User: The target is a thioredoxin family protein from Chitinophagaceae: MYYDEYRRLIDAFLMVGKSTAKRESESLVEYSKLNVVRMNRLDKTTEIIPELRERISEISAPQTWLVLTEGWCGDAAQIVPVLNKIAELNSNIQLKFLLRDEHLELMNQYLTNGKSQSIPKLVVLDEHNNELFNWGPRPHALQELFYHMKANAMNNDSIKEEIHKWYAKDKTVSIQKDLLALLQDSL
The starting design is this minibinder: MTAEEYLEDLARRTPSPAIRRLARELAGSDASPEEKAEAMLELANEMDDDPDEDLEALLIVAGQFMR

Predicted starting complex, target first:
């Protein structure tokens, strides 16, 4: 599905007191409601850095940017709007979204550290459907901080708060720098 | 911390006049937790010019009232 369809799907589930998850969960509905506000803000405020703008403009062949995501995922809410802003810069990029819980076979091909079904997961394909690169679930700097917080036995709610505070301070810059490096390496 | 303690802390620490005003109004009010959370989400959707850090602090507190 395209970005607007993904956003409308999330809104439709929330209208009936649900998230995109197959199982009912009040906490996942809570996360999804907060995530809509985050995505609304990022749609308005995200600016793509000049170096990434330039690199995206150099893409001359069709690419599919495929994202495994869910509406309840906090990292996805911080990243997906940035990916949409990037894709808008070049019509050679087709950005498409898949719900993780509906595509578990595909998700299992992109396990984080060979173990976890962590989302969001970006898979970038060339016009022949060969993988150029994949990325996720988080910017490398935040992923290092996450492992540090887990190693120090922080509770999950505190970890989620620190992650969102980190994104707010980073202002999408680390997301964009990670992607720029991968795009440069894929040449 | 309780949801009300998060709200009181937000009122003390936020540099945003709009968030501070709402947090003070909601603190100790007879509004339900759900009504308090909804008011905070409504303000957050209207904060186009405020820093992302202030918005995120408000959303963290709203989440406490939704649990």
How does it sit?

Model: Its third and fourth helices and the loop between them lie against a largely helical face of the target. Binder L41 and L59 rest on target V37, while binder D48, D52 and E56 pair with target K44, R41 and R38. The binder's tail reaches target E30 and D157. All structures and binding outcomes here come from computation, not measurement.

User: Binder A44, in helix 3, only grazes target V37. Gain, loss or no change from A44Q?

Model: A large predicted loss, with no reliable pose for the complex. Glutamine is probably too big for this spot, so the start remains the working design.

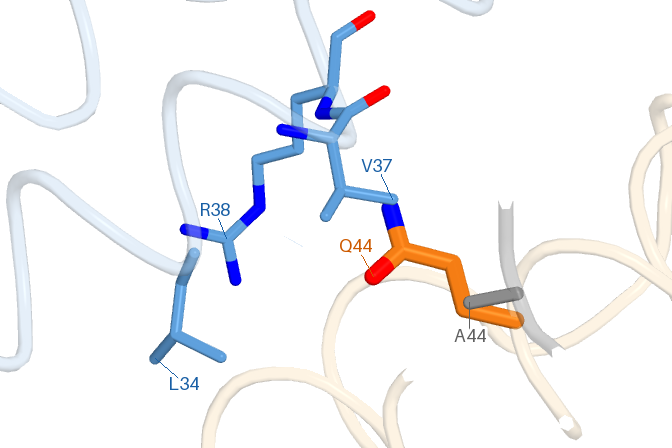
A44Q overlaid on the earlier design's pose near target L34, V37 and R38, with the old side chain gray, the new one orange and target residues blue. In every panel, a dashed line is a polar contact in that particular model; the description keeps to bonds found in a majority of the models.

User: Binder E53, in helix 4, lies against target A168 and K169 and pairs with K171. If we introduce E53D, should we expect improvement?

Model: No, expect a decline. Aspartate hardly reaches A168 and K169 and loses the K171 salt bridge. It keeps the charge but seems too short.

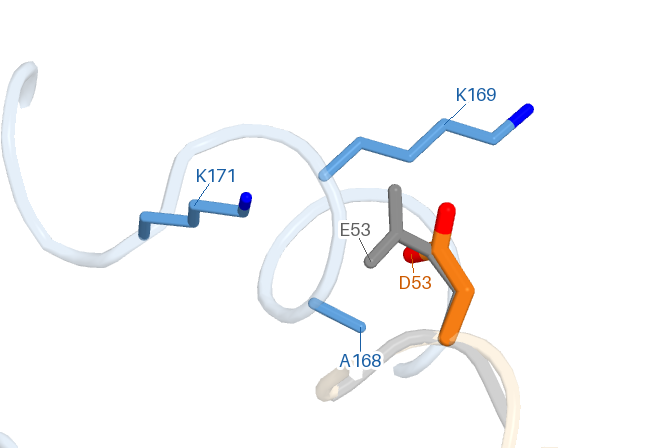
E53D with target A168, K169 and K171.

User: The binder's terminal R67 forms salt bridges with target E30 and D157. Is R67Q better, worse or the same?

Model: Far worse in the prediction, with no trustworthy placement of the binder. Neutral glutamine cannot form those bridges, which may help anchor the tail.

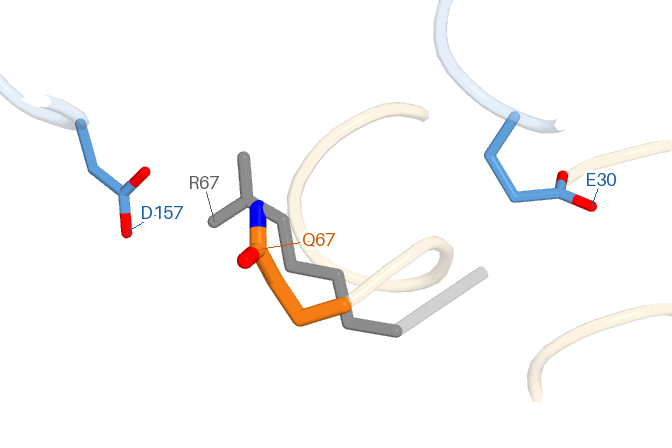
R67Q with target E30 and D157.

User: Binder Q64, in helix 4, hydrogen-bonds to target E161. Does Q64R push affinity up or down?

Model: Up, as modelled. R64 forms a salt bridge with E161, and binder R67 now pairs with it too. Positive charge appears to suit this acidic patch. Q64R joins the working design.

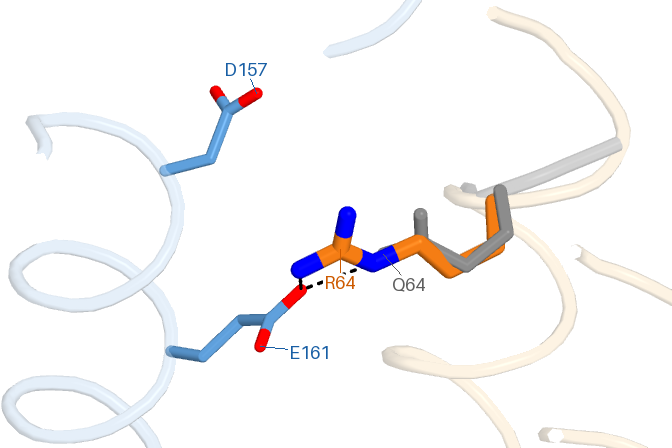
Q64R with target D157 and E161.

User: Binder Y6, in helix 1, has no stable target contact, and M47, in the loop, hydrogen-bonds through its backbone to target R41. With Y6R and M47L, would binding get stronger?

Model: Yes, it is predicted to, and both are kept. R6 pairs with target E161 and L47 retains the backbone bond, while binder R67 lets go of D157 and E161. The new bridge may help, but neither change is tested alone.

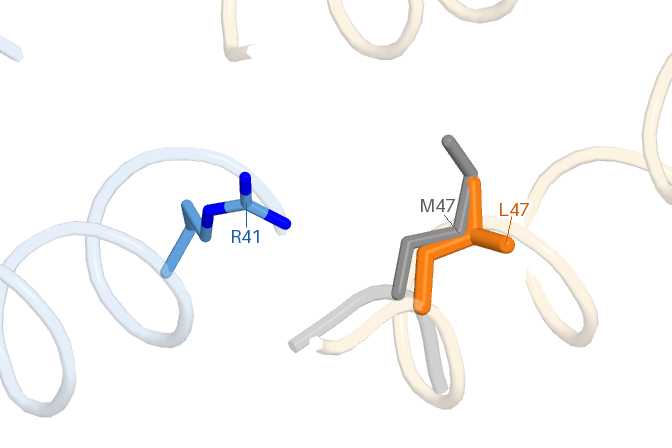
M47L with target R41.

User: Binder L47 holds that backbone bond, and I60, in helix 4, sits against target E161 and K165. Is the binder improved by L47Y with I60H?

Model: It appears not; predicted binding worsens sharply. Y47 has no lasting contact, and H60 hydrogen-bonds to E161 but leaves K165. Binder R6 also loses E161, and M66 loses target L34. Either change could be responsible.

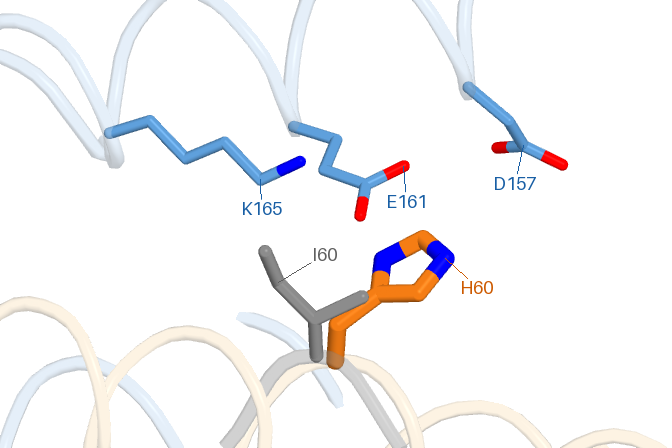
I60H with target D157, E161 and K165.

User: In helix 4, binder D52 pairs with target R41 and touches A168, while E53 pairs with K171. Gain, loss or no change from D52E with E53M?

Model: A predicted loss. E52 keeps both contacts, while M53 lies along target K165 and K169 without the K171 bridge. E53D loses that bridge too, which suggests it matters, though D52E may share the blame.

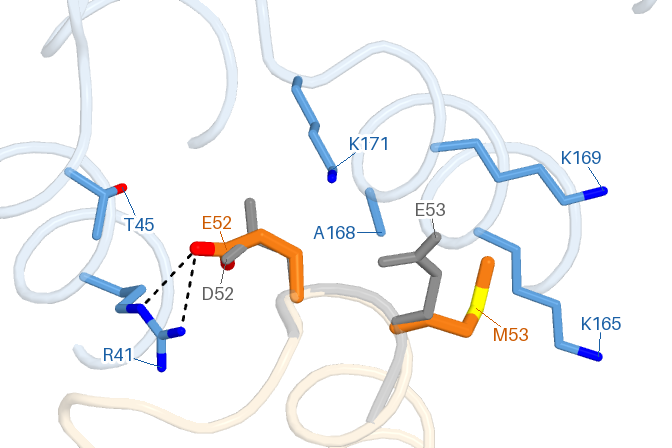
D52E and E53M with target R41, T45, K165, A168, K169 and K171.

User: In the working design, binder R64 pairs with both target D157 and E161. Should we expect improvement from going back with R64Q?

Model: No, expect a steep decline, with no dependable pose. Even with R6 present, the binder seems to rely on arginine's charge here.

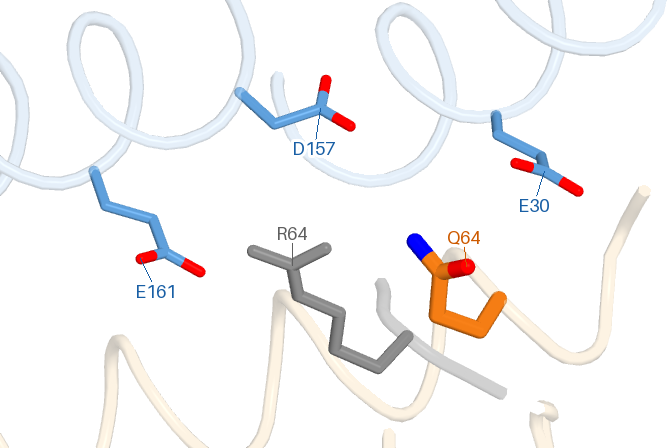
R64Q with target E30, D157 and E161.

User: Binder I60 still rests on target E161 and K165. Is I60Y better, worse or the same?

Model: Worse, by prediction. Y60 touches E161 but not K165, and binder R6 loses its bridge to E161. Binder E56 gains a hydrogen bond to target Q78, apparently too little to compensate. The ring may fit less well than isoleucine's compact branch.

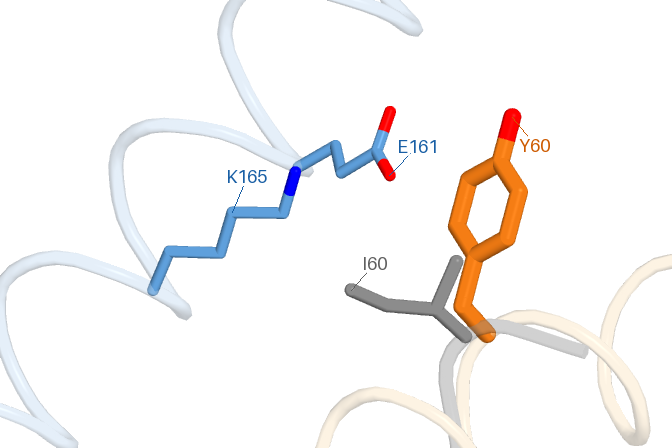
I60Y with target E161 and K165.

User: And does I60H alone, replacing those same isoleucine contacts, push affinity up or down?

Model: Far down, in the model. As with tyrosine, the K165 contact and the R6 bridge disappear, so both rings seem to disturb this patch. I60H is thus enough for a large loss without L47Y. The contacts don't explain why histidine fares worse than tyrosine.

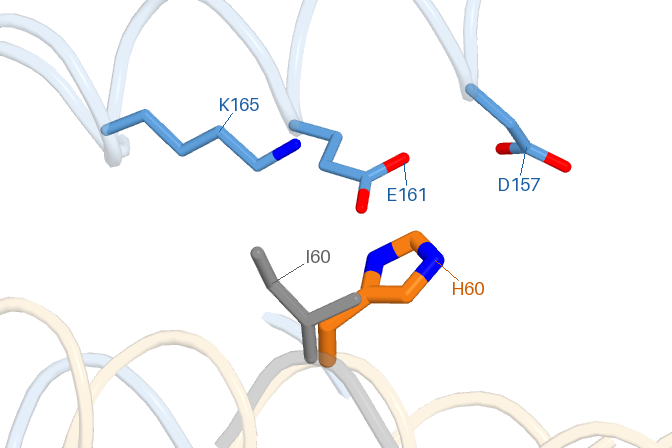
I60H with target D157, E161 and K165.

User: Binder N45, in helix 3, touches target V37 and hydrogen-bonds to N40. Would N45E make binding stronger?

Model: No, it is predicted to weaken greatly. E45 still touches V37 but loses the N40 bond, and binder M66 shifts from target L34 to K33. The short, neutral amide probably suits N40 better than a longer acid.

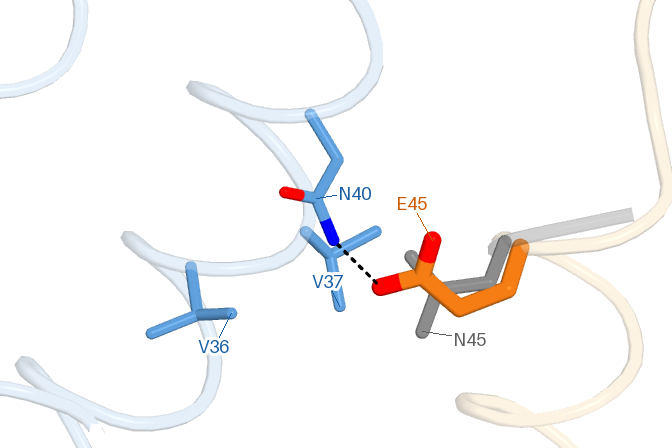
N45E with target V36, V37 and N40.

User: Binder G63, in helix 4, just brushes target E30 and L34, and R67 lies against E30 in a salt bridge. Is the binder improved by G63F with R67H?

Model: It appears not; modelled binding worsens. F63 covers target E30, Y31 and L34, while H67 makes only a hydrogen bond to E30. The lost charge may outweigh the added packing, but the effects can't be separated.

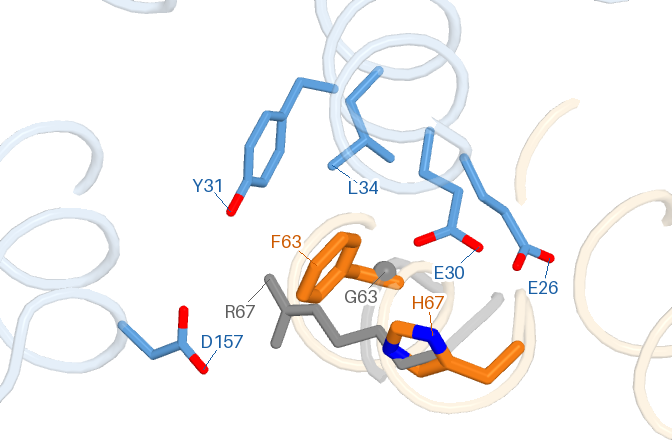
G63F and R67H with target E26, E30, Y31, L34 and D157.

User: Binder M66, at the end of helix 4, nestles against target E30 and L34. Gain, loss or no change from M66I?

Model: A computed loss. I66 touches the same residues, but binder R67 loses its bridge to E30. The stiffer, branched side chain may nudge the tail aside.

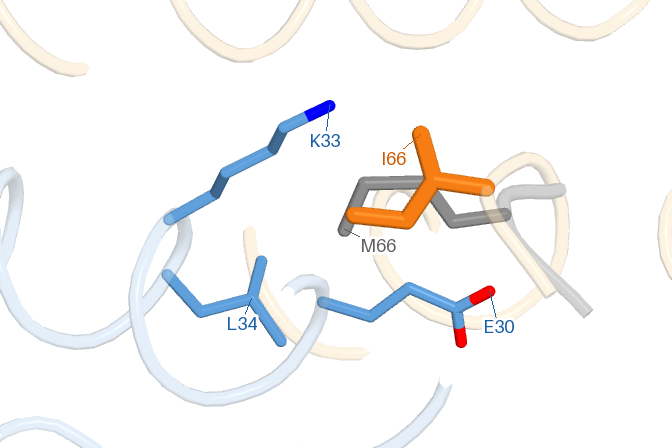
M66I with target E30, K33 and L34.

User: Binder L47 bonds through its backbone to target R41, and R67 pairs with E30. If we introduce L47F and R67K, should we expect improvement?

Model: No, expect a large decline. F47 keeps the backbone bond, and K67 pairs with target D157 instead of E30. Lysine may be a poor substitute for arginine's broad charged group, or the ring at 47 may be at fault.

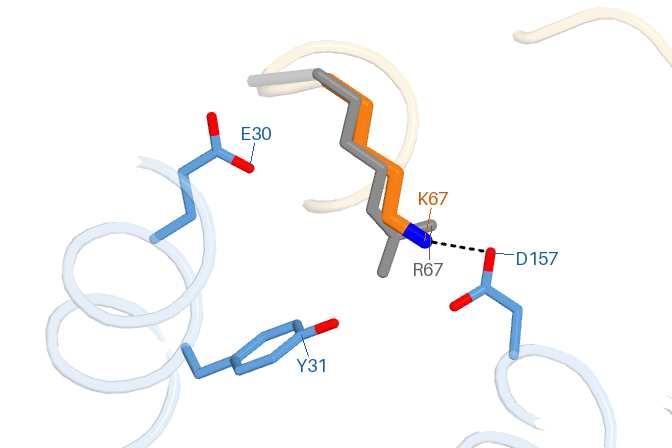
R67K with target E30, Y31 and D157.

User: Binder L55, in helix 4, leans on target R41. Is L55F better, worse or the same?

Model: Better, as predicted, and it is kept. F55 spreads across target V37, R38 and R41, and binder L41 gains contact with V37. The ring likely covers more of the valine and the arginines' nonpolar stems. Binder R67 loses E30 here too, so that particular bridge is not essential.

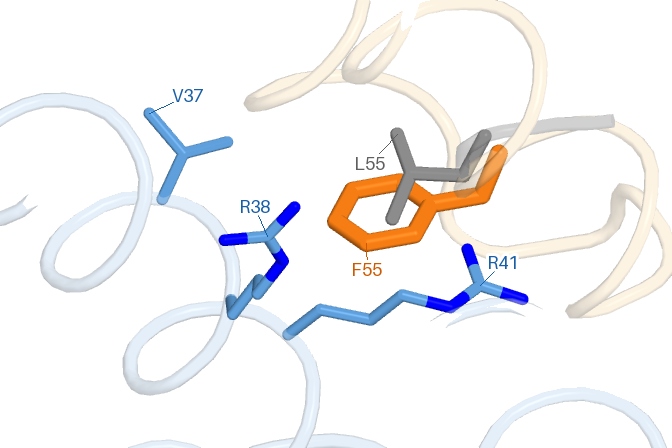
L55F with target V37, R38 and R41.

User: Which design comes out best overall?

Model: The one carrying Y6R, M47L, L55F and Q64R, predicted to bind far better than the start, with a confidently modelled interface: MTAEERLEDLARRTPSPAIRRLARELAGSDASPEEKAEAMLELANELDDDPDEDFEALLIVAGRFMR

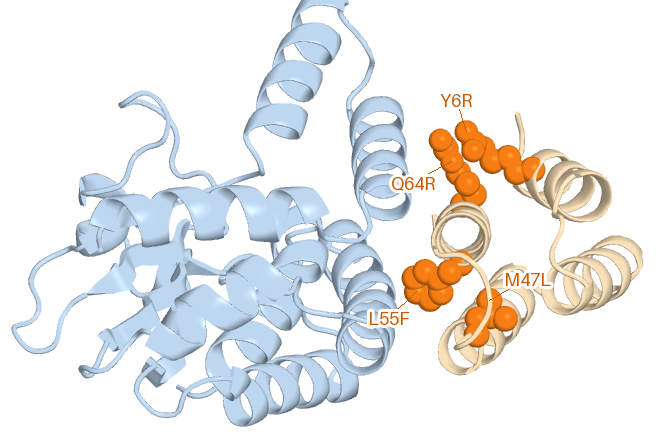
The final complex, with the target pale blue, the binder pale orange and side chains that differ from the start as orange spheres.

User: So what does this target want from a binder?

Model: The predictions favor a nonpolar core with matched charges around it. Binder L41, F55, L59 and M66 cover the surface around target L34, V37 and R38, with an aromatic ring preferred over leucine at 55. Binder I60 fits against target E161 and K165, and N45 supplies an amide for target N40.

The target's acidic patch favors arginine: binder R64 and R6 meet E161, and R67 meets D157 or E30. The support is clearest at 64 and 67. On the basic side, binder D48, D52, E53 and E56 pair with target K44, R41, K171 and R38, and the loop backbone at 47 and 50 also holds R41. Of those acids, only 53 is changed alone, and it favors glutamate's reach.

The predictions argue against glutamine at binder positions 44, 64 and 67, aspartate at 53, glutamate at 45, tyrosine or histidine at 60, and isoleucine at 66. Rings at 47 and 63 appear only alongside other changes, in variants that decline, so their own effects remain uncertain.